Designing a minibinder against a histidine kinase

The target was a histidine kinase, possibly just one domain of it, and the binder was a miniprotein of 79 residues. All structures and binding outcomes here came from prediction, not from measurement.

Target sequence: MNQIDPALDFSTVIASTVHDMKNSLAMLMQAHSQWLARLPQSQREGAEQGVIDFEFAHLNGMLVQLLGLYKLGVNQLPLQPAYHELDDFIEAQLAAHQEVFASRGIIATYEVDPLSPLGFFDRELVASVLANCINNAIRYARESLLITVSDEAGQLVLSINDDGDGYPAQMLERQADYVQGIHHSSGSTGLGLYFANRIAALHQRNGVEGRTEISNGGPLGGGVFSLYLP

Starting design: STFLQDYINNILQNTDKDDFRNMSKKERKQFLELMLKAAKKLMKKRKKRGEGDSADDEFLDRLESDEDFQEEFFDAFLN

Predicted starting complex, target first:
Amino acid sequence: MNQIDPALDFSTVIASTVHDMKNSLAMLMQAHSQWLARLPQSQREGAEQGVIDFEFAHLNGMLVQLLGLYKLGVNQLPLQPAYHELDDFIEAQLAAHQEVFASRGIIATYEVDPLSPLGFFDRELVASVLANCINNAIRYARESLLITVSDEAGQLVLSINDDGDGYPAQMLERQADYVQGIHHSSGSTGLGLYFANRIAALHQRNGVEGRTEISNGGPLGGGVFSLYLP
Amino acid sequence: STFLQDYINNILQNTDKDDFRNMSKKERKQFLELMLKAAKKLMKKRKKRGEGDSADDEFLDRLESDEDFQEEFFDAFLN
């Protein structure tokens, strides 16, 4: 019989640990930024800075994802959907990554269907999914990232398109396994797909659940991640 | 009907009526503000293309400022 010390609640330990890690990371990012501001302009740019900026964003994304996955596992992740103006929402997500885009030489743009300017979803949960997907796209993009938002058959579709080499065919063929949490060789990409699909599925309307999909090609010829919300 | 009237009606047709019925008074005001924001962005783009229309401007101003008109407009959507 497994017994857990009541003073050491696993739920509290995980949430507190992730919170402390996020705070420590935020302090690191702030200290790094202040140190950079004291340097001559010629020393503020370079490949090393691009790596540091990306790793800060990547670590932050992993901590948010870890907490979300934990809360899903203990049924403590309530959905709080509301209507959002899609241009503003996407602009906010891109602005949050602006330093990483600049450091990595990535041009990030978006297109929202003007005939469908509003979406109904949990802003914070969907923002966390997009943050992880943007980090993944930055890793594999050559020069460009495009977020598209449209209505397809009555569902809101948010897609992140990159100009990289795309997903391996093996990953596309097995994507159903990744969204079920069955992934051994995909690393953080597979876990991100699982997280994204679980958040999508929390959004339900008229018996239709949200879902995720990966593909290749799209407007930039690389990888495509799509989030479907009813 | 004007271009803007058709646009706003399209937004409403894409809105779940049960979602709207379940909104508080504050949430409905926030929804109206979102709709007006989207409409204003569209009108700016149309004016840049030389496609502006004073009837659209008047409709937008009325929907933004006249609470009785706002209520009448939403009642029509729900019924």

The starting design sat against the target with two helices and the loop between them. On helix 1, Y7 and N10 hydrogen-bonded to the backbone of target P114 and L115, while I11 lay against target P117 and L118. The binder's loop gathered around target Y83, with D19 also reaching target F120 and R205. On helix 2, F31 and L34 covered target Y83 and L118, A38 met target P117, and K37 and K41 faced the target's acidic patch of E85, D87 and D88. Each trial was compared with the working design, the best one found up to that point.

1. Carrying N10H, the binder was predicted to bind better than the starting design. On helix 1, histidine kept asparagine's hydrogen bond to the backbone of target L115 and also rested against that residue. A ring that can both hydrogen-bond and cover a nonpolar surface seemed to suit this exposed target loop. N10H entered the working design.

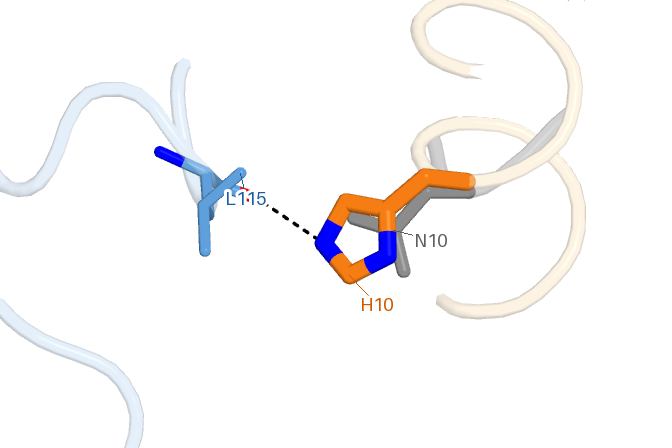
N10H beside target L115, with the old side chain in gray, the new one in orange and the target in blue. Dashes in these pictures mark polar contacts in a single prediction; some don't hold up in repeat predictions, and the text doesn't count them.

2. Per the model, M23D/M43Q probably boosted affinity. Loop residue M23 had touched target Y83, whereas D23 made no lasting contact, and position 43 on helix 2 made none before or after. Elsewhere, binder D16 gained a salt bridge to target R205 and D19 settled against target Y83 and F120, although I11 lost target L118. The loop may have become better seated, but neither edit could be credited alone. Both were carried forward.

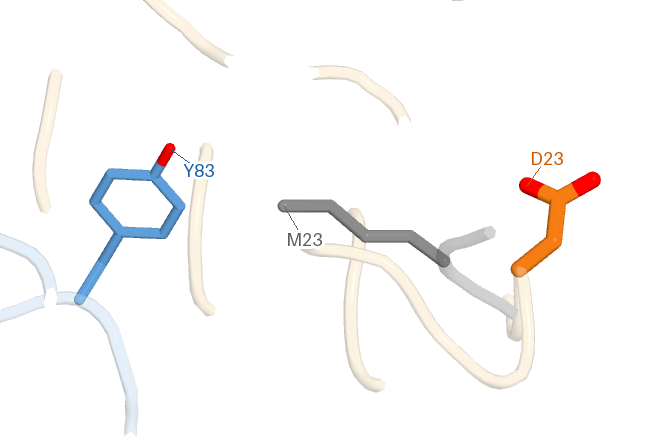
M23D and target Y83.

3. The likely effect of K41Y was much weaker binding. On helix 2, K41 had formed salt bridges with target E85 and D88. With tyrosine there, the model could not place the binder reliably. Putting a bulky neutral ring where a positive charge had met an acidic patch was the probable cause. The lysine stayed.

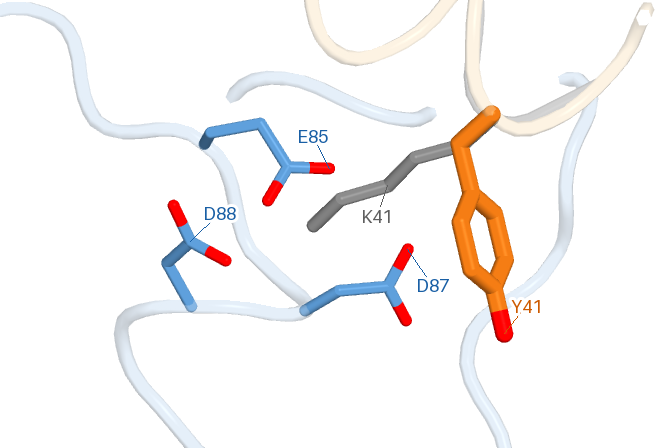
K41Y overlaid on the earlier design's pose, with target E85, D87 and D88.

4. When H10F was modeled, the complex was about as stable as before. Phenylalanine still leaned on target L115 but could not hydrogen-bond to its backbone, and binder K41 picked up contact with target D87. A larger nonpolar ring may have made up for the missing bond. The working design kept H10.

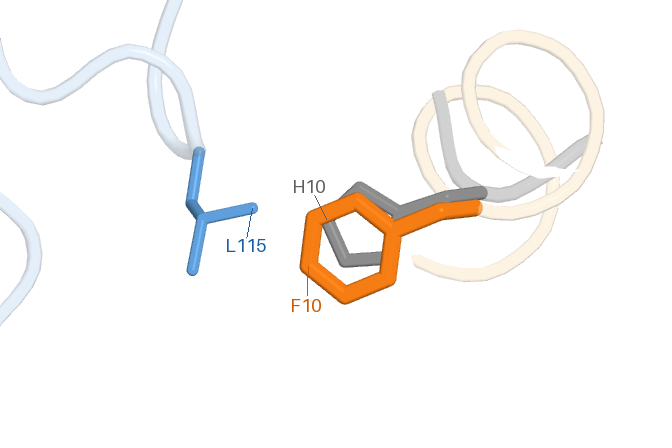
H10F next to target L115.

5. In this model, Y7I/L34F/K41V appeared to leave the binder far worse at binding. The edits removed Y7's hydrogen bond to target P114, enlarged the side chain lying on target Y83, H84 and L118, and took away K41's charge. No dependable pose emerged, so the blame could not be apportioned, though the lost charge echoed trial 3. None was kept.

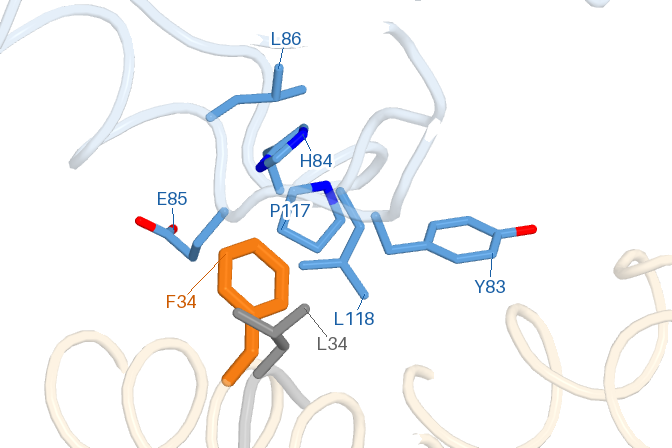
L34F overlaid on the earlier design's pose, with target Y83, H84, E85, L86, P117 and L118.

6. The model suggested that M35F left affinity much lower. On helix 2, M35 had only grazed target L118; F35 had no steady partner on the target, while binder Y7 gained contact with target L115. These small changes did not explain the loss. The rigid ring might have disturbed the binder's own core, and the edit was dropped.

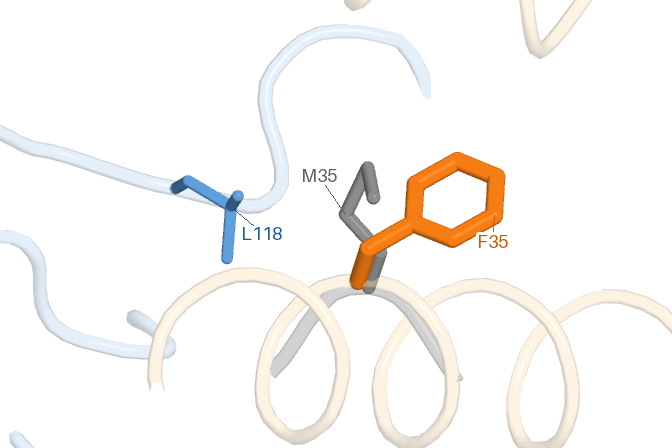
M35F near target L118.

7. Carrying D19M, the binder was predicted to bind less well than the working design. Methionine preserved this loop position's contact with target Y83 and F120, but lost the hydrogen bond to Y83 and the salt bridge to target R205. Binder D16 also lost its bridge to R205, and F20 left Y83. Nonpolar contact apparently could not replace the carboxylate's polar bonds, so D19 stayed.

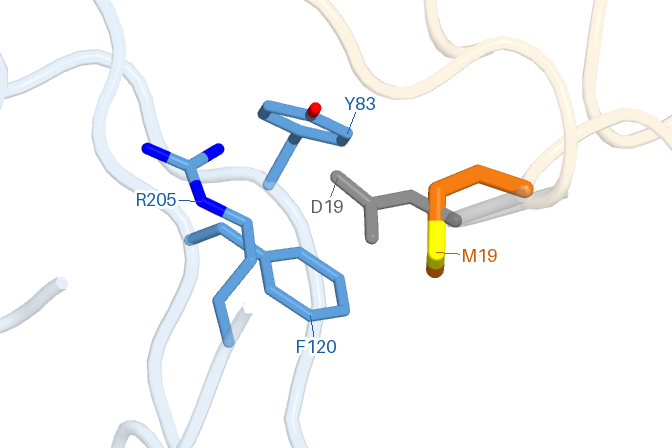
D19M with target Y83, F120 and R205.

8. Per the model, I11F/F20Y/L34I probably lowered affinity sharply. The original residues had all made nonpolar contacts: I11 with target P117, F20 with target Y83, and L34 with target Y83, H84 and L118. The variant's placement was too uncertain to read new contacts from. Added bulk or altered branching may have spoiled the fit, but no single edit was isolated, and all were discarded.

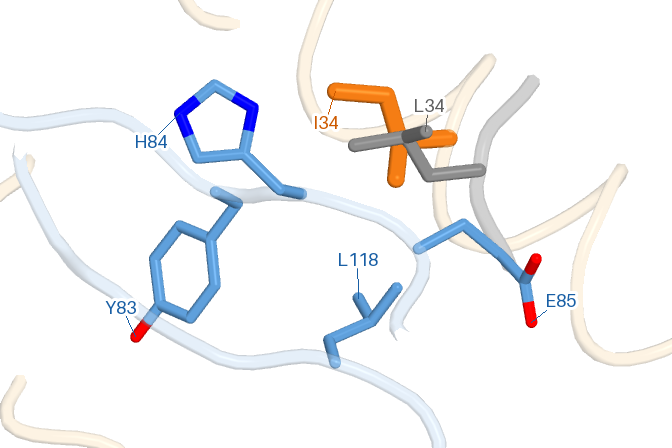
L34I with target Y83, H84, E85 and L118.

9. The likely effect of D16N/Q30E was binding neither stronger nor weaker. In the loop, N16 retained the backbone hydrogen bond to target Y83 and still touched target R205, though without a salt bridge. Position 30 on helix 2 stayed clear of the target. The charge at 16 therefore looked more dispensable than the aspartate at 19, unless Q30E masked a loss. The working design was unchanged.

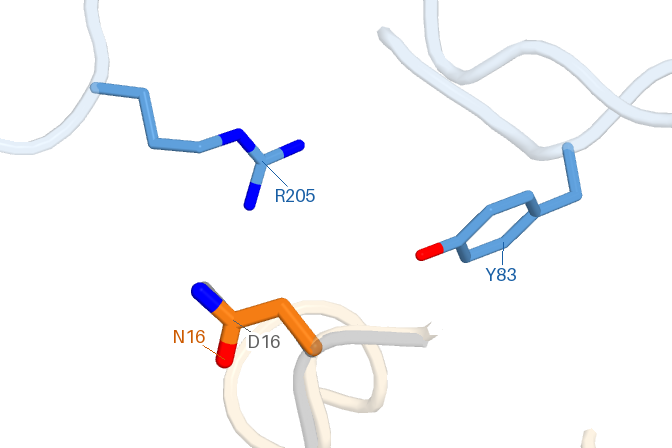
D16N with target Y83 and R205.

10. When I11W/T15S was modeled, the complex was greatly destabilized. I11 had rested on target P117 and loop residue T15 on target Y83, and the variant found no convincing position on the target. As in trial 8, a large aromatic at 11 may have been too bulky, though the loss of threonine's methyl group could also have mattered. Neither edit was retained.

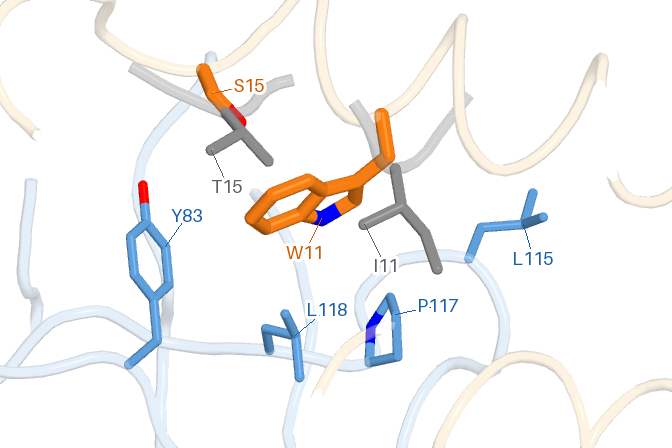
I11W/T15S with target Y83, L115, P117 and L118.

11. In this model, Y7V appeared to leave the binder much worse at binding. Valine lost the hydrogen bond to the backbone of target P114 and merely brushed P114, L115 and P117. Helix 2 contacts shifted too: L42 met target P114, K45 paired with target D87, and K37 lost its close fit against target E85. Valine was probably too short to support this end of the interface, and Y7 stayed.

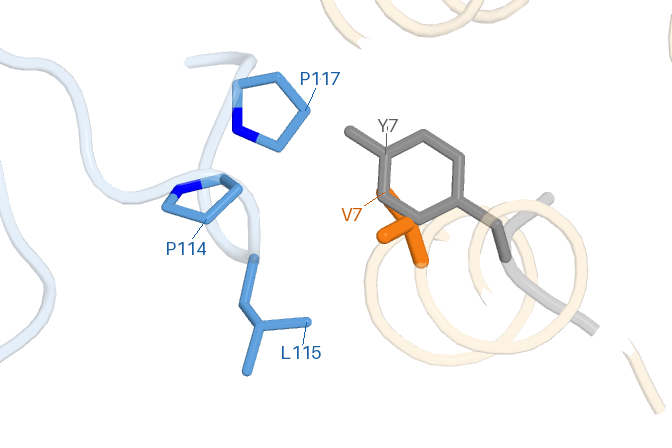
Y7V with target P114, L115 and P117.

12. The model suggested that Y7E left affinity far lower. Glutamate touched target L115 but made no hydrogen bond to target P114. Binder H10 lost its own bond to L115, and K37 again eased off target E85. A flexible, charged side chain seemed a poor substitute for a ring beside this proline and leucine surface. The edit was rejected.

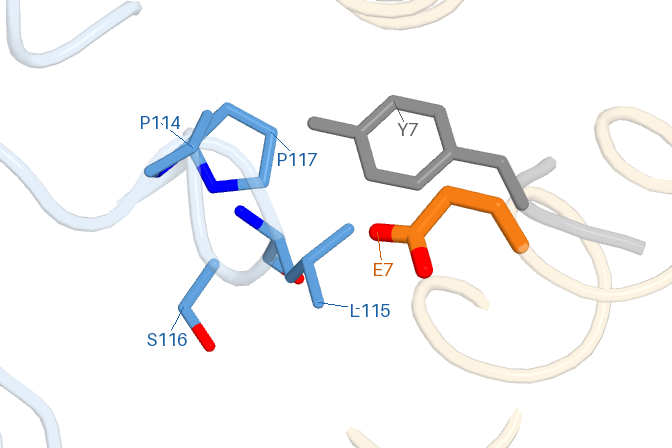
Y7E with target P114, L115, S116 and P117.

13. Carrying H10I/T15I, the binder was predicted to be impaired in binding. I10 touched target L115 without the backbone hydrogen bond, I15 stayed on target Y83, and binder I11 regained target L118. Since H10F had lost the same bond harmlessly, the cost more likely came from losing the ring at 10 or the hydroxyl at 15. Both edits were set aside.

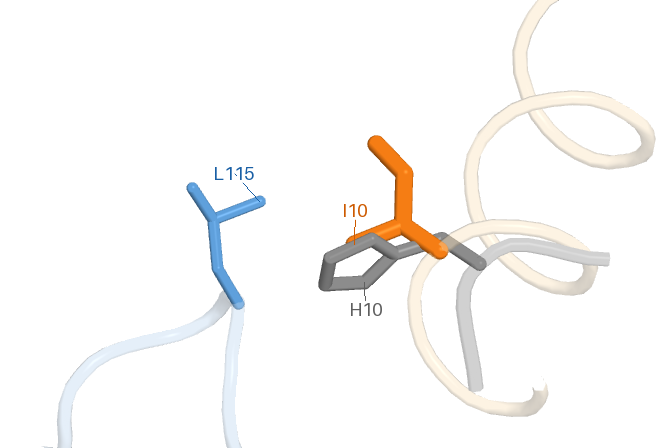
H10I beside target L115.

14. Per the model, F31M/L34T probably lowered affinity a great deal. On helix 2, M31 held target Y83 but lost target L118, while T34 kept leucine's partners and added target E85. Binder Q30 gained a hydrogen bond to Y83's backbone, yet in the loop T15 left Y83, D19 lost its hydrogen bond to it, and D16 lost its salt bridge to target R205. Thinning the hydrophobic cover and adding a polar group may have unsettled the loop. Neither edit was kept.

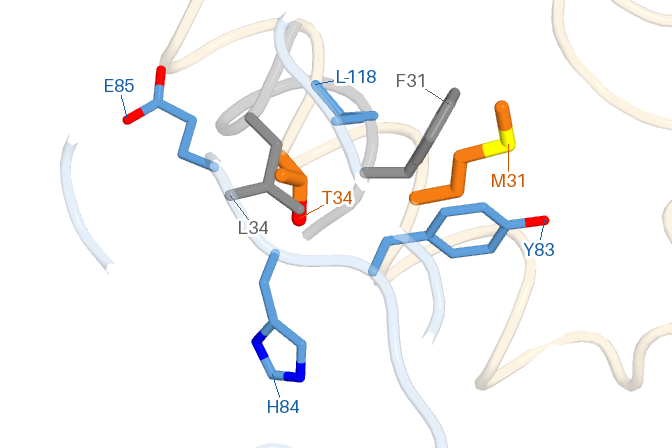
F31M/L34T with target Y83, H84, E85 and L118.

15. The likely effect of Y7F/K41R was little change in binding. F7 gave up the hydrogen bond to target P114 and lay against target P117. R41 kept the salt bridge to target E85, exchanged target D88 for E91, and touched target D87. Set against trials 11 and 12, this suggested that the ring at 7 mattered more than its hydroxyl, although arginine could have offset a loss. The working design stood.

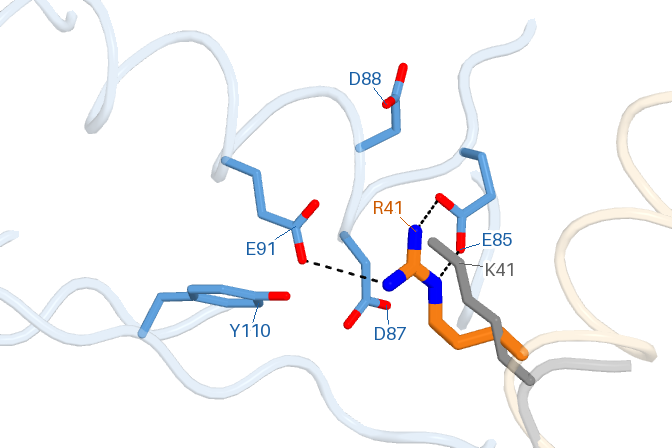
K41R with target E85, D87, D88, E91 and Y110.

16. When F20M was modeled, the complex was destabilized. In the loop, phenylalanine had lain against target Y83, which methionine scarcely reached. Binder I11 regained target L118, but the lost contact between aromatic side chains seemingly counted for more. F20 was retained.

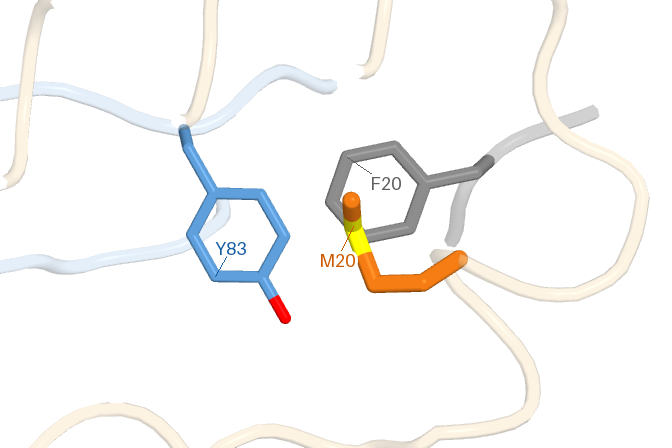
F20M next to target Y83.

17. In this model, Q30E/L34V/K41R appeared to leave the binder better at binding. E30 remained off the target, V34 kept leucine's contacts with target Y83, H84 and L118, and binder I11 regained L118. R41 formed salt bridges with target E85, D87 and E91, plausibly because arginine's broad charged group can span neighboring carboxylates. Q30E and K41R had each appeared in neutral trials, however, so no edit could claim the gain alone. All three were carried forward.

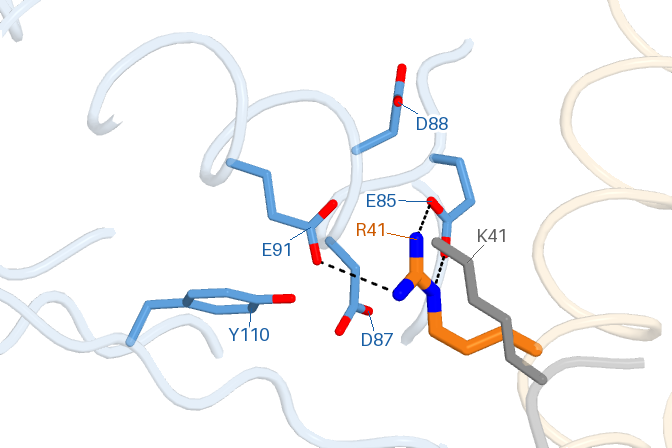
K41R among target E85, D87, D88, E91 and Y110.

The best design came from trial 17 and carried N10H/M23D/Q30E/L34V/K41R/M43Q. It was predicted to bind far better than the start, with a confidently modeled interface.

Final design: STFLQDYINHILQNTDKDDFRNDSKKERKEFLEVMLKAAKRLQKKRKKRGEGDSADDEFLDRLESDEDFQEEFFDAFLN

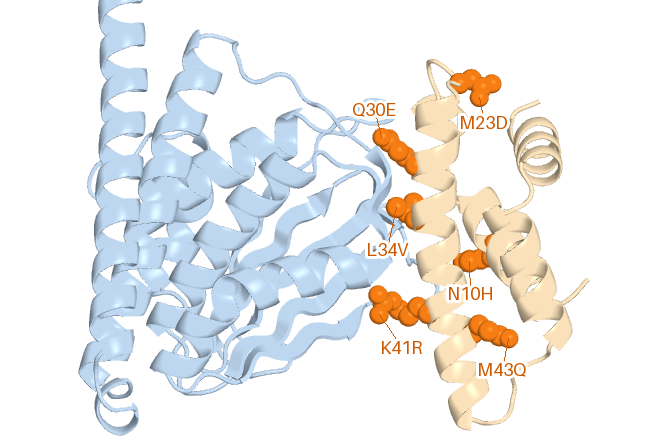
The whole final complex, with the target in pale blue, the binder in pale orange and the side chains that differ from the start as orange spheres.

Against the target's loop from P114 to L118, the predictions favored an aromatic residue at binder position 7, a ring such as histidine at 10, and the original isoleucine at 11. Around target Y83, they favored aspartate at 19, which also paired with target R205, along with phenylalanine at 20 and the original T15 and F31. Leucine or valine served at 34, although valine was seen only alongside other edits. At the target's acidic patch, they favored lysine or arginine at 41, with K37 nearby.

The predictions argued against valine or glutamate at 7, methionine at 19 or 20, phenylalanine at 35, and loss of the positive charge at 41. Large aromatics at 11, methionine at 31, and phenylalanine, isoleucine or threonine at 34 also called for caution, though these fared badly only in combination with other edits and were never tried alone.